Nanobody design review: Pseudomonas DUF2511 domain-containing protein

Target, the DUF2511 domain-containing protein from Pseudomonas: MRFCLMFPAVLALAGCGGEGGVTVSHAEYGEKWPFTVEKVELACQDGPPSALAKTEDGKLYALNGSARSKASQNGWLDGRLISKPNPELPGTTMDYSEISARAMKLCPSYAG

Starting nanobody, with both chains numbered sequentially: QVQLQESGGGLVQAGGSLRLSCAAAGRTLRIFEVGWFRQAPGKEREFVGTMLWDDGSAYYADSVKGRFIISRDNAKNTVYLQMNSLKPEDTAVYYCAADLPGHTDDDDYEYWGQGTQVTVSS

The two are predicted to dock like this:
Amino acid sequence: MRFCLMFPAVLALAGCGGEGGVTVSHAEYGEKWPFTVEKVELACQDGPPSALAKTEDGKLYALNGSARSKASQNGWLDGRLISKPNPELPGTTMDYSEISARAMKLCPSYAG
Amino acid sequence: QVQLQESGGGLVQAGGSLRLSCAAAGRTLRIFEVGWFRQAPGKEREFVGTMLWDDGSAYYADSVKGRFIISRDNAKNTVYLQMNSLKPEDTAVYYCAADLPGHTDDDDYEYWGQGTQVTVSS
């Protein structure tokens, strides 16, 4: 497979390393939804566990330090590019760490 | 803002052990992930291992797996790197780095320590 397929009906084919396929959305999180898009599919690439959000256009956004460290090699974008600003803490993004943790736990090597 | 300070480096013979500490100080809301990195002179910084703060789950680079152990002490706001069976190729400056829930403008990890030297003699 040359690219991860991003169609909802073929989520199993979109697995680029790790255990992808969990979709999270604005409807699920309400006011706490941290992203500028309405939904993302979570994924994780092992070696080291790298939390990813996949948007409907197929782009992957890095959600943790390990993912950002590998981003240029993998063609991933920074998660801040799809993040809302935090209205209570100017200069920061809304907190997406809970979503990042959900993504990281999709990796088999994660030892929780 | 978080300040990280590594300590515990030094000179040790091959086969020996050291424990590095990474103390987080300042006004820390919550740490999400802590990584350990190392850099030998003239080389690029190399990933060593990472840990999720909340449950202590850890991941290690292949070169150190089975020899290095990351742990933390919540009460002291401190992460440890236990380095066992040290080899001359482990000689480097070791850095800890932290990622926080709220992101600012950093590319990789939000905060970095100043580093501590580990020298392993043959």

Binding was never measured, and every structure and outcome here is a computed prediction.

Mutant 1. Phe32Trp replaces a CDR1 ring resting on the target's helical Ser97, Ser100, Ala101 and Met104, and Thr104Glu changes a CDR3 residue hydrogen-bonded through its backbone to target Arg80. The modelled interaction holds about level, and the starting design remains the current lead. The pose shifts: Trp32 hydrogen-bonds to target Asp95, Glu104 pairs backbones with target Gly91, and the binder's Glu33 loses its bonds to target Gly65 and Ser66. Gains and losses probably cancel.

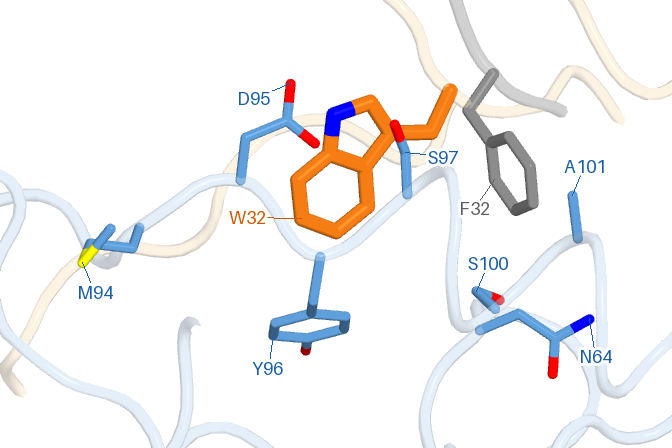
Phe32Trp near target Asp95, Tyr96 and Ser97, with the old side chain gray, the new one orange and target residues blue. Only one of the repeated predictions is pictured each time, with dashes for its possible hydrogen bonds; some don't hold up in repeat predictions, and the text doesn't count them.

Mutant 2. Asp55Lys removes a CDR2 hydrogen bond to target Tyr110, Tyr59Asn replaces a ring lying against target Gly47, Pro48, Pro49 and Ser109, and Thr104Ser alters the residue bonded to target Arg80. The modelled interaction gets weaker. No reliable pose emerges. Losing an aromatic face against the prolines and reversing a charge are both plausible causes.

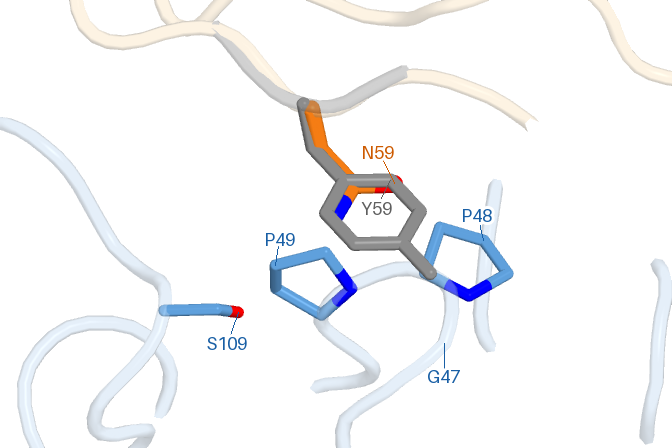
Tyr59Asn laid onto the earlier pose, beside target Gly47, Pro48, Pro49 and Ser109.

Mutant 3. Phe32Met changes the ring on the target's Ser97–Met104 helix, Ser57Gly removes a CDR2 contact with target Tyr110, and Tyr59Lys replaces the ring on the target's prolines. Together they make the modelled interaction much weaker. The binding mode is uncertain, but flexible chains and a glycine may cover these surfaces poorly.

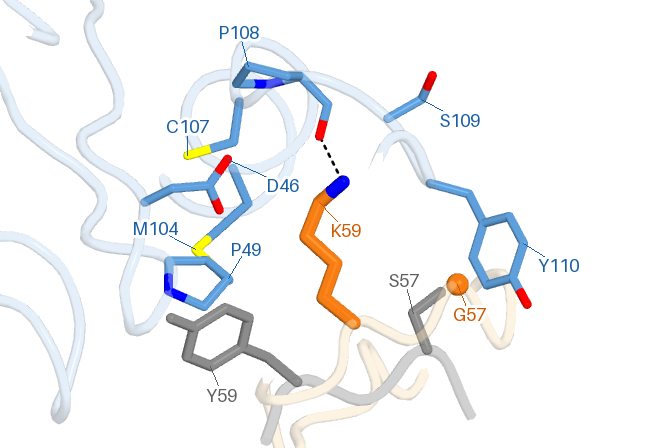
Tyr59Lys and Ser57Gly near target Pro49, Ser109 and Tyr110.

Mutant 4. Ala58Leu enlarges a CDR2 residue with no consistent target contact, while Tyr59Glu puts an acid in place of the ring against target Pro48 and Pro49. The modelled interaction weakens sharply. The nanobody finds no settled position. A carboxylate is a poor partner for proline rings and might be repelled by nearby target Asp46, though Leu58 could also contribute.

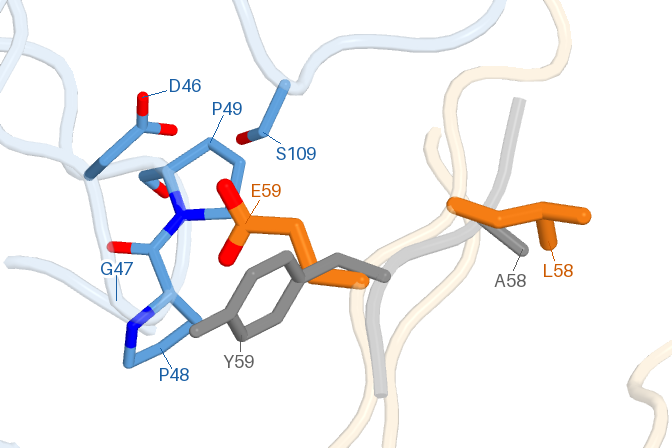
Tyr59Glu and Ala58Leu laid onto the earlier pose, near target Asp46, Pro48 and Pro49.

Mutant 5. Arg30Ser shortens a CDR1 residue hydrogen-bonded to target Ser97, and Asp54Ser changes a CDR2 residue with no steady contact. Asp99Glu lengthens the CDR3 acid that binds the target's Gly65 backbone and forms a salt bridge with its Arg68. The result is a weaker modelled interaction. Glu99 keeps both links, but the pose moves, neither serine engages the target, and the binder's Glu33 loses its bonds to target Gly65 and Ser66. The longer acid may alter the spacing, or Arg30 may be missed.

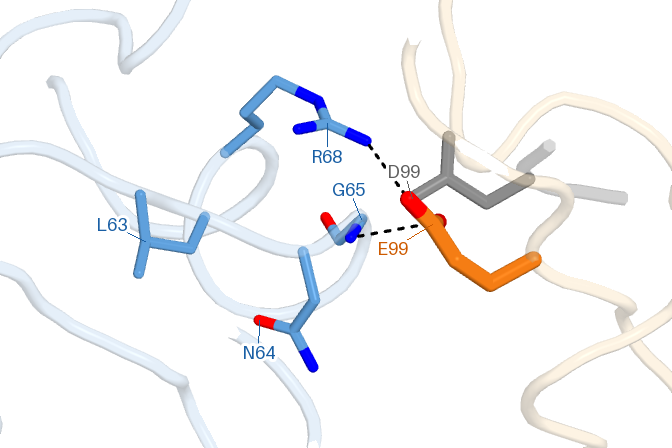
Asp99Glu among target Leu63, Asn64, Gly65 and Arg68.

Mutant 6. Ser57Thr adds a methyl group beside target Tyr110, Tyr59Thr shrinks the residue on the target's prolines, and Tyr109Phe removes the CDR3 hydroxyl bonded to target Ser66. The modelled interaction is essentially unchanged. Thr59 gives up target Gly47 and Pro48 but keeps Pro49 and hydrogen-bonds to Ser109, while Phe109 still covers target Gly65. The new bonding may offset the losses, which again include the binder's Glu33 bonds to target Gly65 and Ser66.

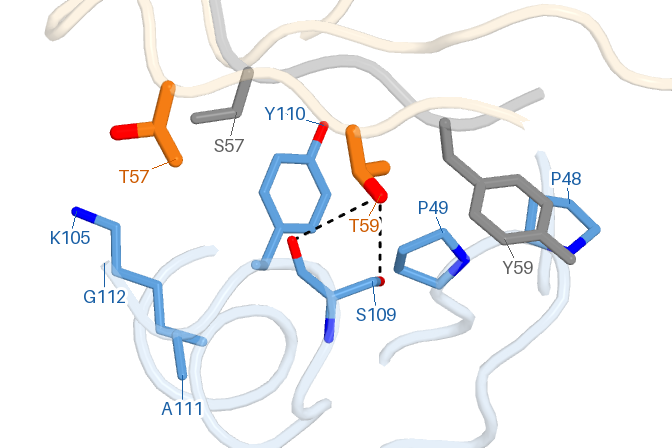
Tyr59Thr and Ser57Thr beside target Pro49, Ser109 and Tyr110.

Mutant 7. Glu33His replaces the CDR1 acid hydrogen-bonded to target Asn64, Gly65 and Ser66, and Leu52Tyr enlarges a CDR2 side chain nestled against target Met104 and Tyr110. The modelled interaction becomes far weaker. No dependable pose is found. Histidine probably cannot reproduce the carboxylate's bonding, and tyrosine may crowd the leucine's site.

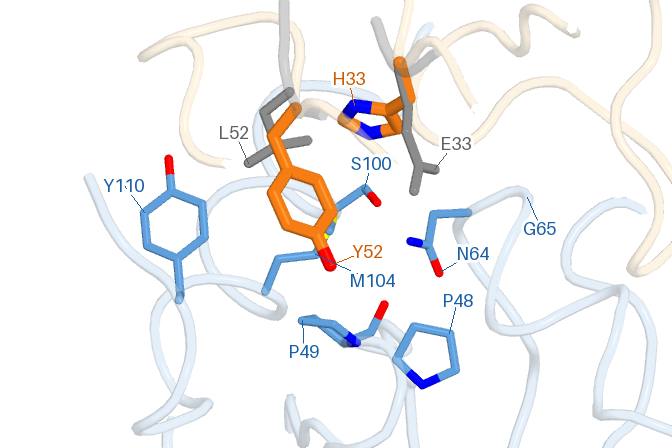
Glu33His and Leu52Tyr laid onto the earlier pose, near target Asn64, Gly65, Met104 and Tyr110.

Mutant 8. Three mutations fall in CDR3: Asp99Trp at the salt bridge to target Arg68, Pro101Met against target Ser97, and His103Tyr at a residue touching target Arg68 and Arg80 and backbone-bonded to Thr93. The modelled interaction weakens. Met101 stays by target Ser97 and Tyr103 moves to target Asp95. Trp99 only leans on target Gly65, so losing its position's salt bridge and hydrogen bond is a likely cost.

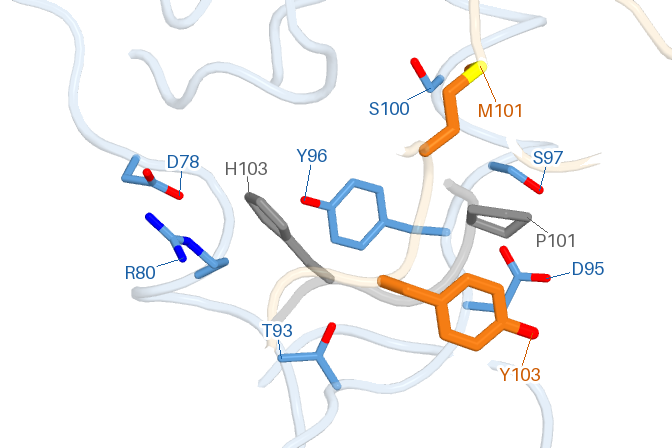
His103Tyr and Pro101Met near target Arg80, Thr93, Asp95 and Ser97.

Mutant 9. Arg30Tyr changes the residue bonded to target Ser97, Leu52Ala trims the contact with target Met104 and Tyr110, and Tyr109Arg replaces the ring over target Gly65 and Ser66. This combination greatly weakens the modelled interaction, and the pose is unresolved. Alanine would leave a hydrophobic gap, and Arg109 would bring positive charge toward target Arg68; either might matter.

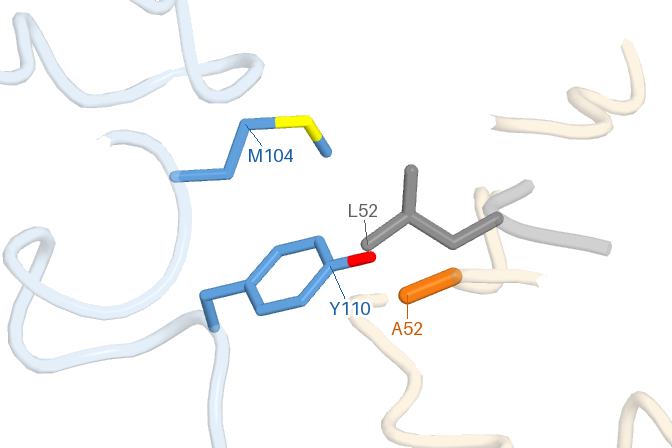
Leu52Ala facing target Met104 and Tyr110.

Mutant 10. Leu52Asn puts an amide where leucine meets target Met104 and Tyr110, and Asp108Leu changes a CDR3 residue whose backbone bonds to target Arg68. The modelled interaction comes out weaker, without a trustworthy pose. Asparagine is close to leucine in size but polar, which probably suits this greasy patch poorly. The effect of Leu108 cannot be separated.

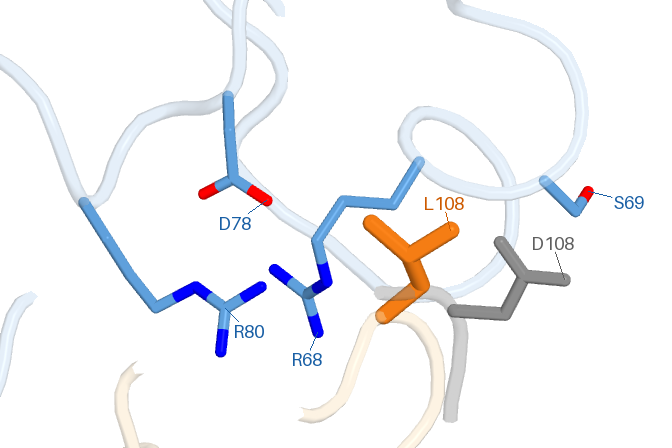
Asp108Leu near target Arg68, Ser69, Asp78 and Arg80.

Mutant 11. Ser57Ala removes a hydroxyl next to target Tyr110, and His103Tyr replaces the ring that touches target Arg68 and Arg80. Little changes in the modelled interaction. Ala57 keeps its contact, while Tyr103 settles against target Thr92 instead. Neither original side chain seems essential, which points toward the mutations at binder positions 99 and 101 as the trouble in mutant 8.

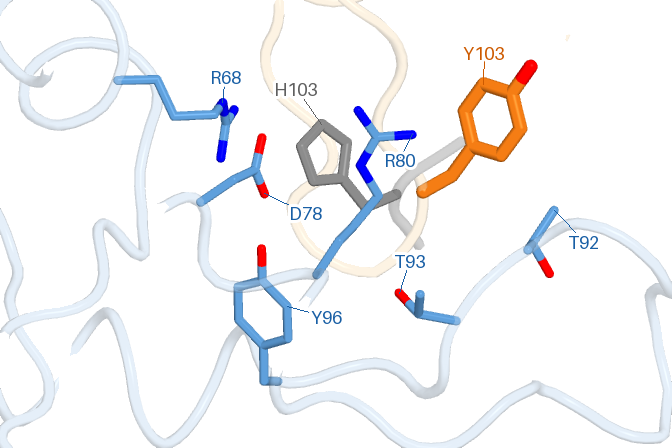
His103Tyr near target Arg68, Arg80, Thr92 and Thr93.

Mutant 12. Tyr59Arg replaces the ring on the target's prolines, Asp99Gly deletes the acid paired with target Arg68, and Asp105Ser changes a CDR3 residue backbone-bonded to target Arg80. A much weaker modelled interaction follows. The placement is uncertain, plausibly because the CDR2 ring and the CDR3 salt bridge disappear together.

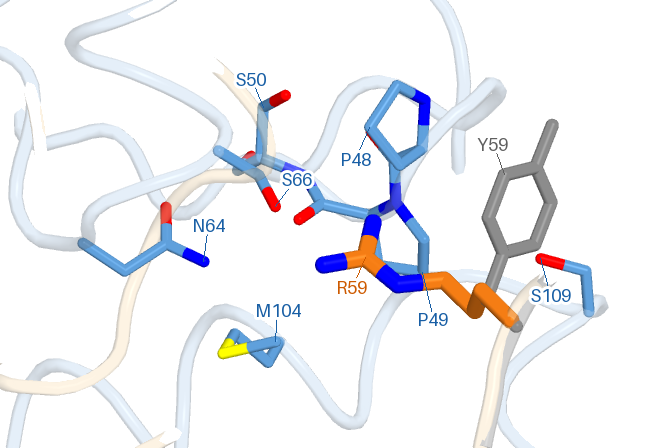
Tyr59Arg laid onto the earlier pose, near target Pro48, Pro49 and Ser109.

Mutant 13. Leu52Phe puts a ring against target Met104 and Tyr110, while Tyr59Asp takes one away from target Pro48 and Pro49. The modelled interaction gets far weaker, and no clear binding mode remains. Both acids and both bases at binder position 59 have now accompanied large losses, suggesting that charge is unwelcome there, although Phe52 may also fit badly.

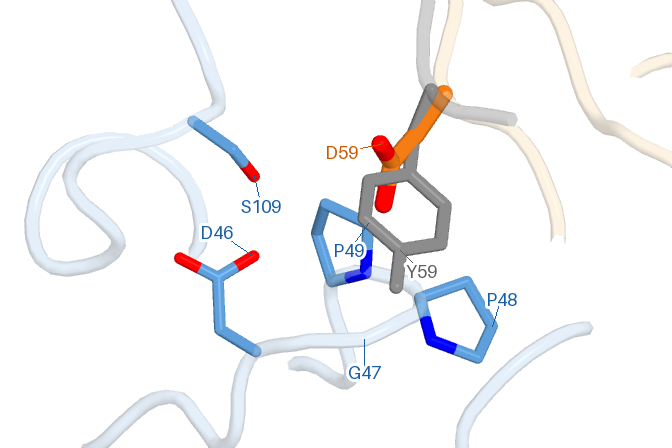
Tyr59Asp beside target Asp46, Gly47, Pro48, Pro49 and Ser109.

Mutant 14. Phe32Pro shrinks the residue on the target's Ser97–Met104 helix, Tyr59His offers the target's prolines a smaller ring, and Tyr109Trp enlarges the ring over target Gly65 and Ser66. The modelled interaction stays about the same. Pro32 touches only target Ser97, and Trp109 covers target Gly65. His59 keeps target Pro49 and hydrogen-bonds to Ser109, as threonine did, which may compensate for the reduced coverage.

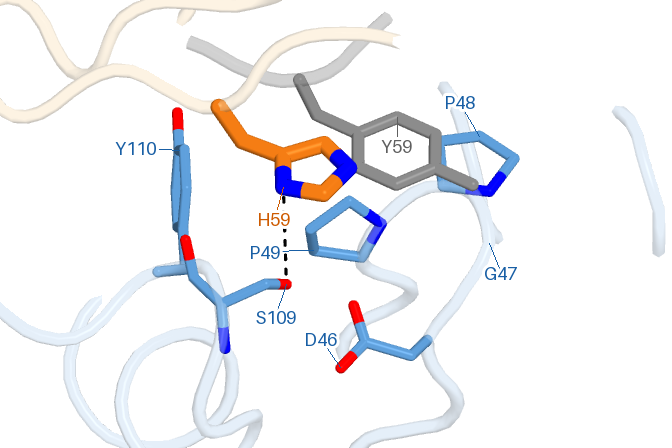
Tyr59His beside target Pro48, Pro49, Ser109 and Tyr110.

Mutant 15. Phe32Leu changes the contact with the target's Ser97–Met104 helix, Leu52Gly removes the side chain against target Met104 and Tyr110, and Asp107Ser alters a CDR3 residue that only grazes target Arg68 and Arg80. The modelled interaction is weaker, with no reliable pose. Every replacement of the binder's Leu52 has coincided with losing the pose, so its size and shape probably matter, though it is never mutated alone.

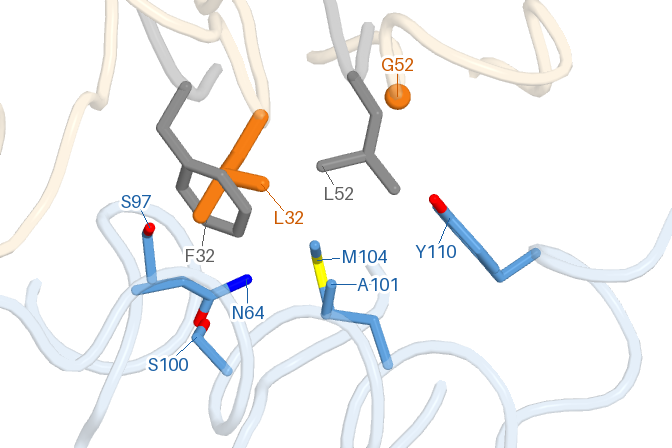
Phe32Leu and Leu52Gly near target Ser97, Ala101, Met104 and Tyr110.

Mutant 16. Ala58Thr changes a residue with no regular target contact, and His103Phe makes the ring by target Arg68 and Arg80 nonpolar. Here the modelled interaction gets weaker. Thr58 brushes target Tyr110 and Ala111, Phe103 moves to target Leu89 and Thr92, and the binder's Glu33 loses its bonds to target Gly65 and Ser66. Similar changes appear in mutants that hold level, so the contacts do not explain this result.

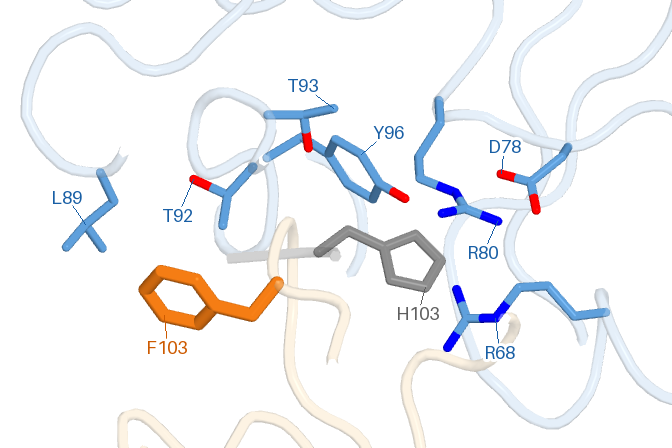
His103Phe near target Arg68, Arg80, Leu89 and Thr92.

Mutant 17. Thr104Pro and Asp105Thr change CDR3 residues whose backbones bond to target Arg80, and Asp108Pro changes one whose backbone bonds to target Arg68. The modelled interaction gets much stronger, and this mutant becomes the current lead. Pro104 makes only light contact, but Thr105 and Pro108 keep their backbone bonds, and Pro108 also rests against target Arg68 and Ser69. Elsewhere, the binder's Glu33 gains a bond to the target's Ser66 backbone. The two acids were bonding through the main chain, which may be why they can go. The prolines may stiffen the loop in a useful shape, but no single mutation can be credited.

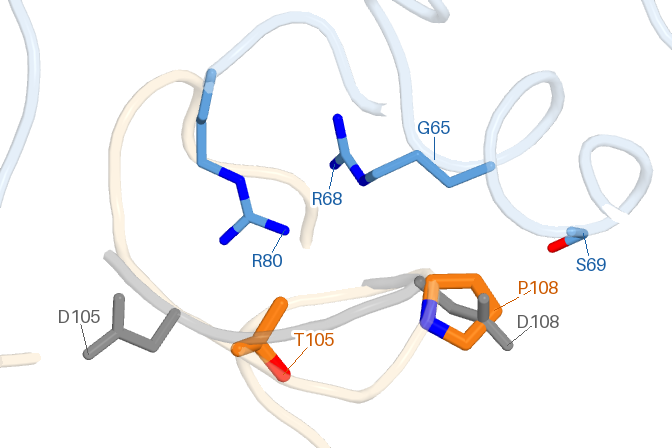
Asp108Pro and Asp105Thr beside target Gly65, Arg68, Ser69 and Arg80.

Mutant 18. On the new lead, Ser57Thr changes the contact with target Tyr110, and Tyr59His replaces a ring spanning target Gly47, Pro48, Pro49, Ser109 and Tyr110. The modelled interaction falls far below that of the current lead. Thr57 hydrogen-bonds to target Tyr110 and His59 to the target's Ser109 backbone, but His59 no longer reaches Gly47, Pro48 or Tyr110. Each mutation appeared earlier in a mutant that held level, so tyrosine's broad coverage may count for more with the remodelled CDR3.

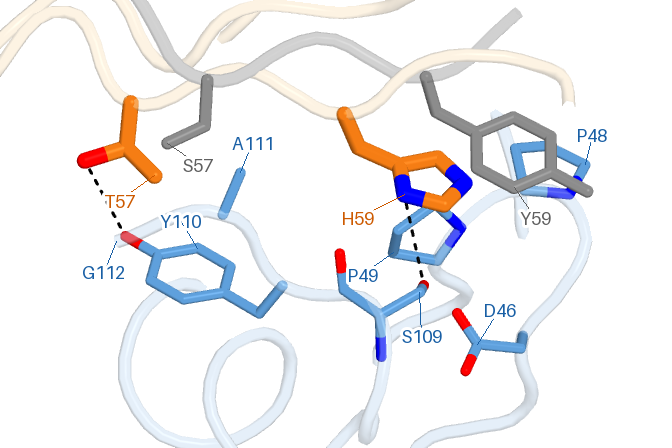
Tyr59His and Ser57Thr near target Pro48, Pro49, Ser109 and Tyr110.

Mutant 19. Phe32Ile replaces the ring touching target Asn64, Ser97, Ser100, Ala101 and Met104, and Tyr109Trp replaces the one covering target Gly65 and hydrogen-bonded to Ser66. The modelled interaction gets stronger, and both mutations join the current lead. Ile32 sits against target Tyr96 and Ser97, while Trp109 keeps target Gly65 and hydrogen-bonds to Ser69. The binder's Leu29 gains contact with target Leu89, although its Pro101 leaves target Ser97. A better-seated CDR1 and the indole's new bond may both help.

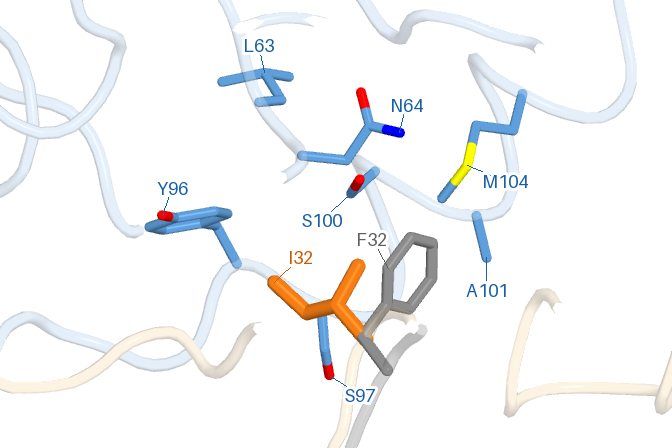
Phe32Ile near target Asn64, Tyr96, Ser97 and Ser100.

Mutant 19 is the best design overall, carrying Phe32Ile, Thr104Pro, Asp105Thr, Asp108Pro and Tyr109Trp. Its modelled interaction is far stronger than the starting design's, and its interface is predicted with confidence.

Final sequence: QVQLQESGGGLVQAGGSLRLSCAAAGRTLRIIEVGWFRQAPGKEREFVGTMLWDDGSAYYADSVKGRFIISRDNAKNTVYLQMNSLKPEDTAVYYCAADLPGHPTDDPWEYWGQGTQVTVSS

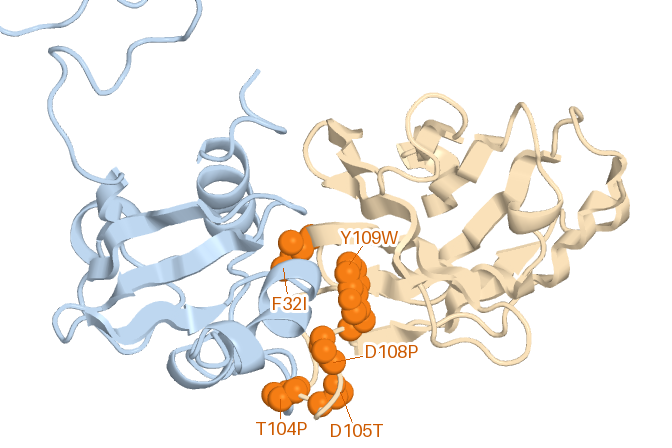
The whole final complex, with the target pale blue, the nanobody pale orange and side chains that differ from the start as orange spheres.

The predictions favor a binder with acids facing the target's Asn64–Arg68 stretch: Glu33 for hydrogen bonds and Asp99 for the Gly65 backbone and the Arg68 salt bridge. Beside them, they favor an aromatic at binder position 109 over target Gly65, and a proline-containing CDR3 with Pro104, Thr105 and Pro108 that offers backbone bonds to target Arg68 and Arg80. In the final model, the binder's Glu110 also pairs with target Arg80, and its Asp54 and Asp55 with target Lys105.

For the less polar surfaces, the predictions favor binder Leu52 against target Met104 and Tyr110, and binder Tyr59 across target Gly47, Pro48 and Pro49. Binder position 32 accepts varied shapes, with isoleucine by target Tyr96 and Ser97 in the best combination. They disfavor charge at binder position 59, a larger, smaller or polar residue at 52, and replacement of the acids at 33 and 99. Since mutations always come in groups, each of these preferences remains an inference.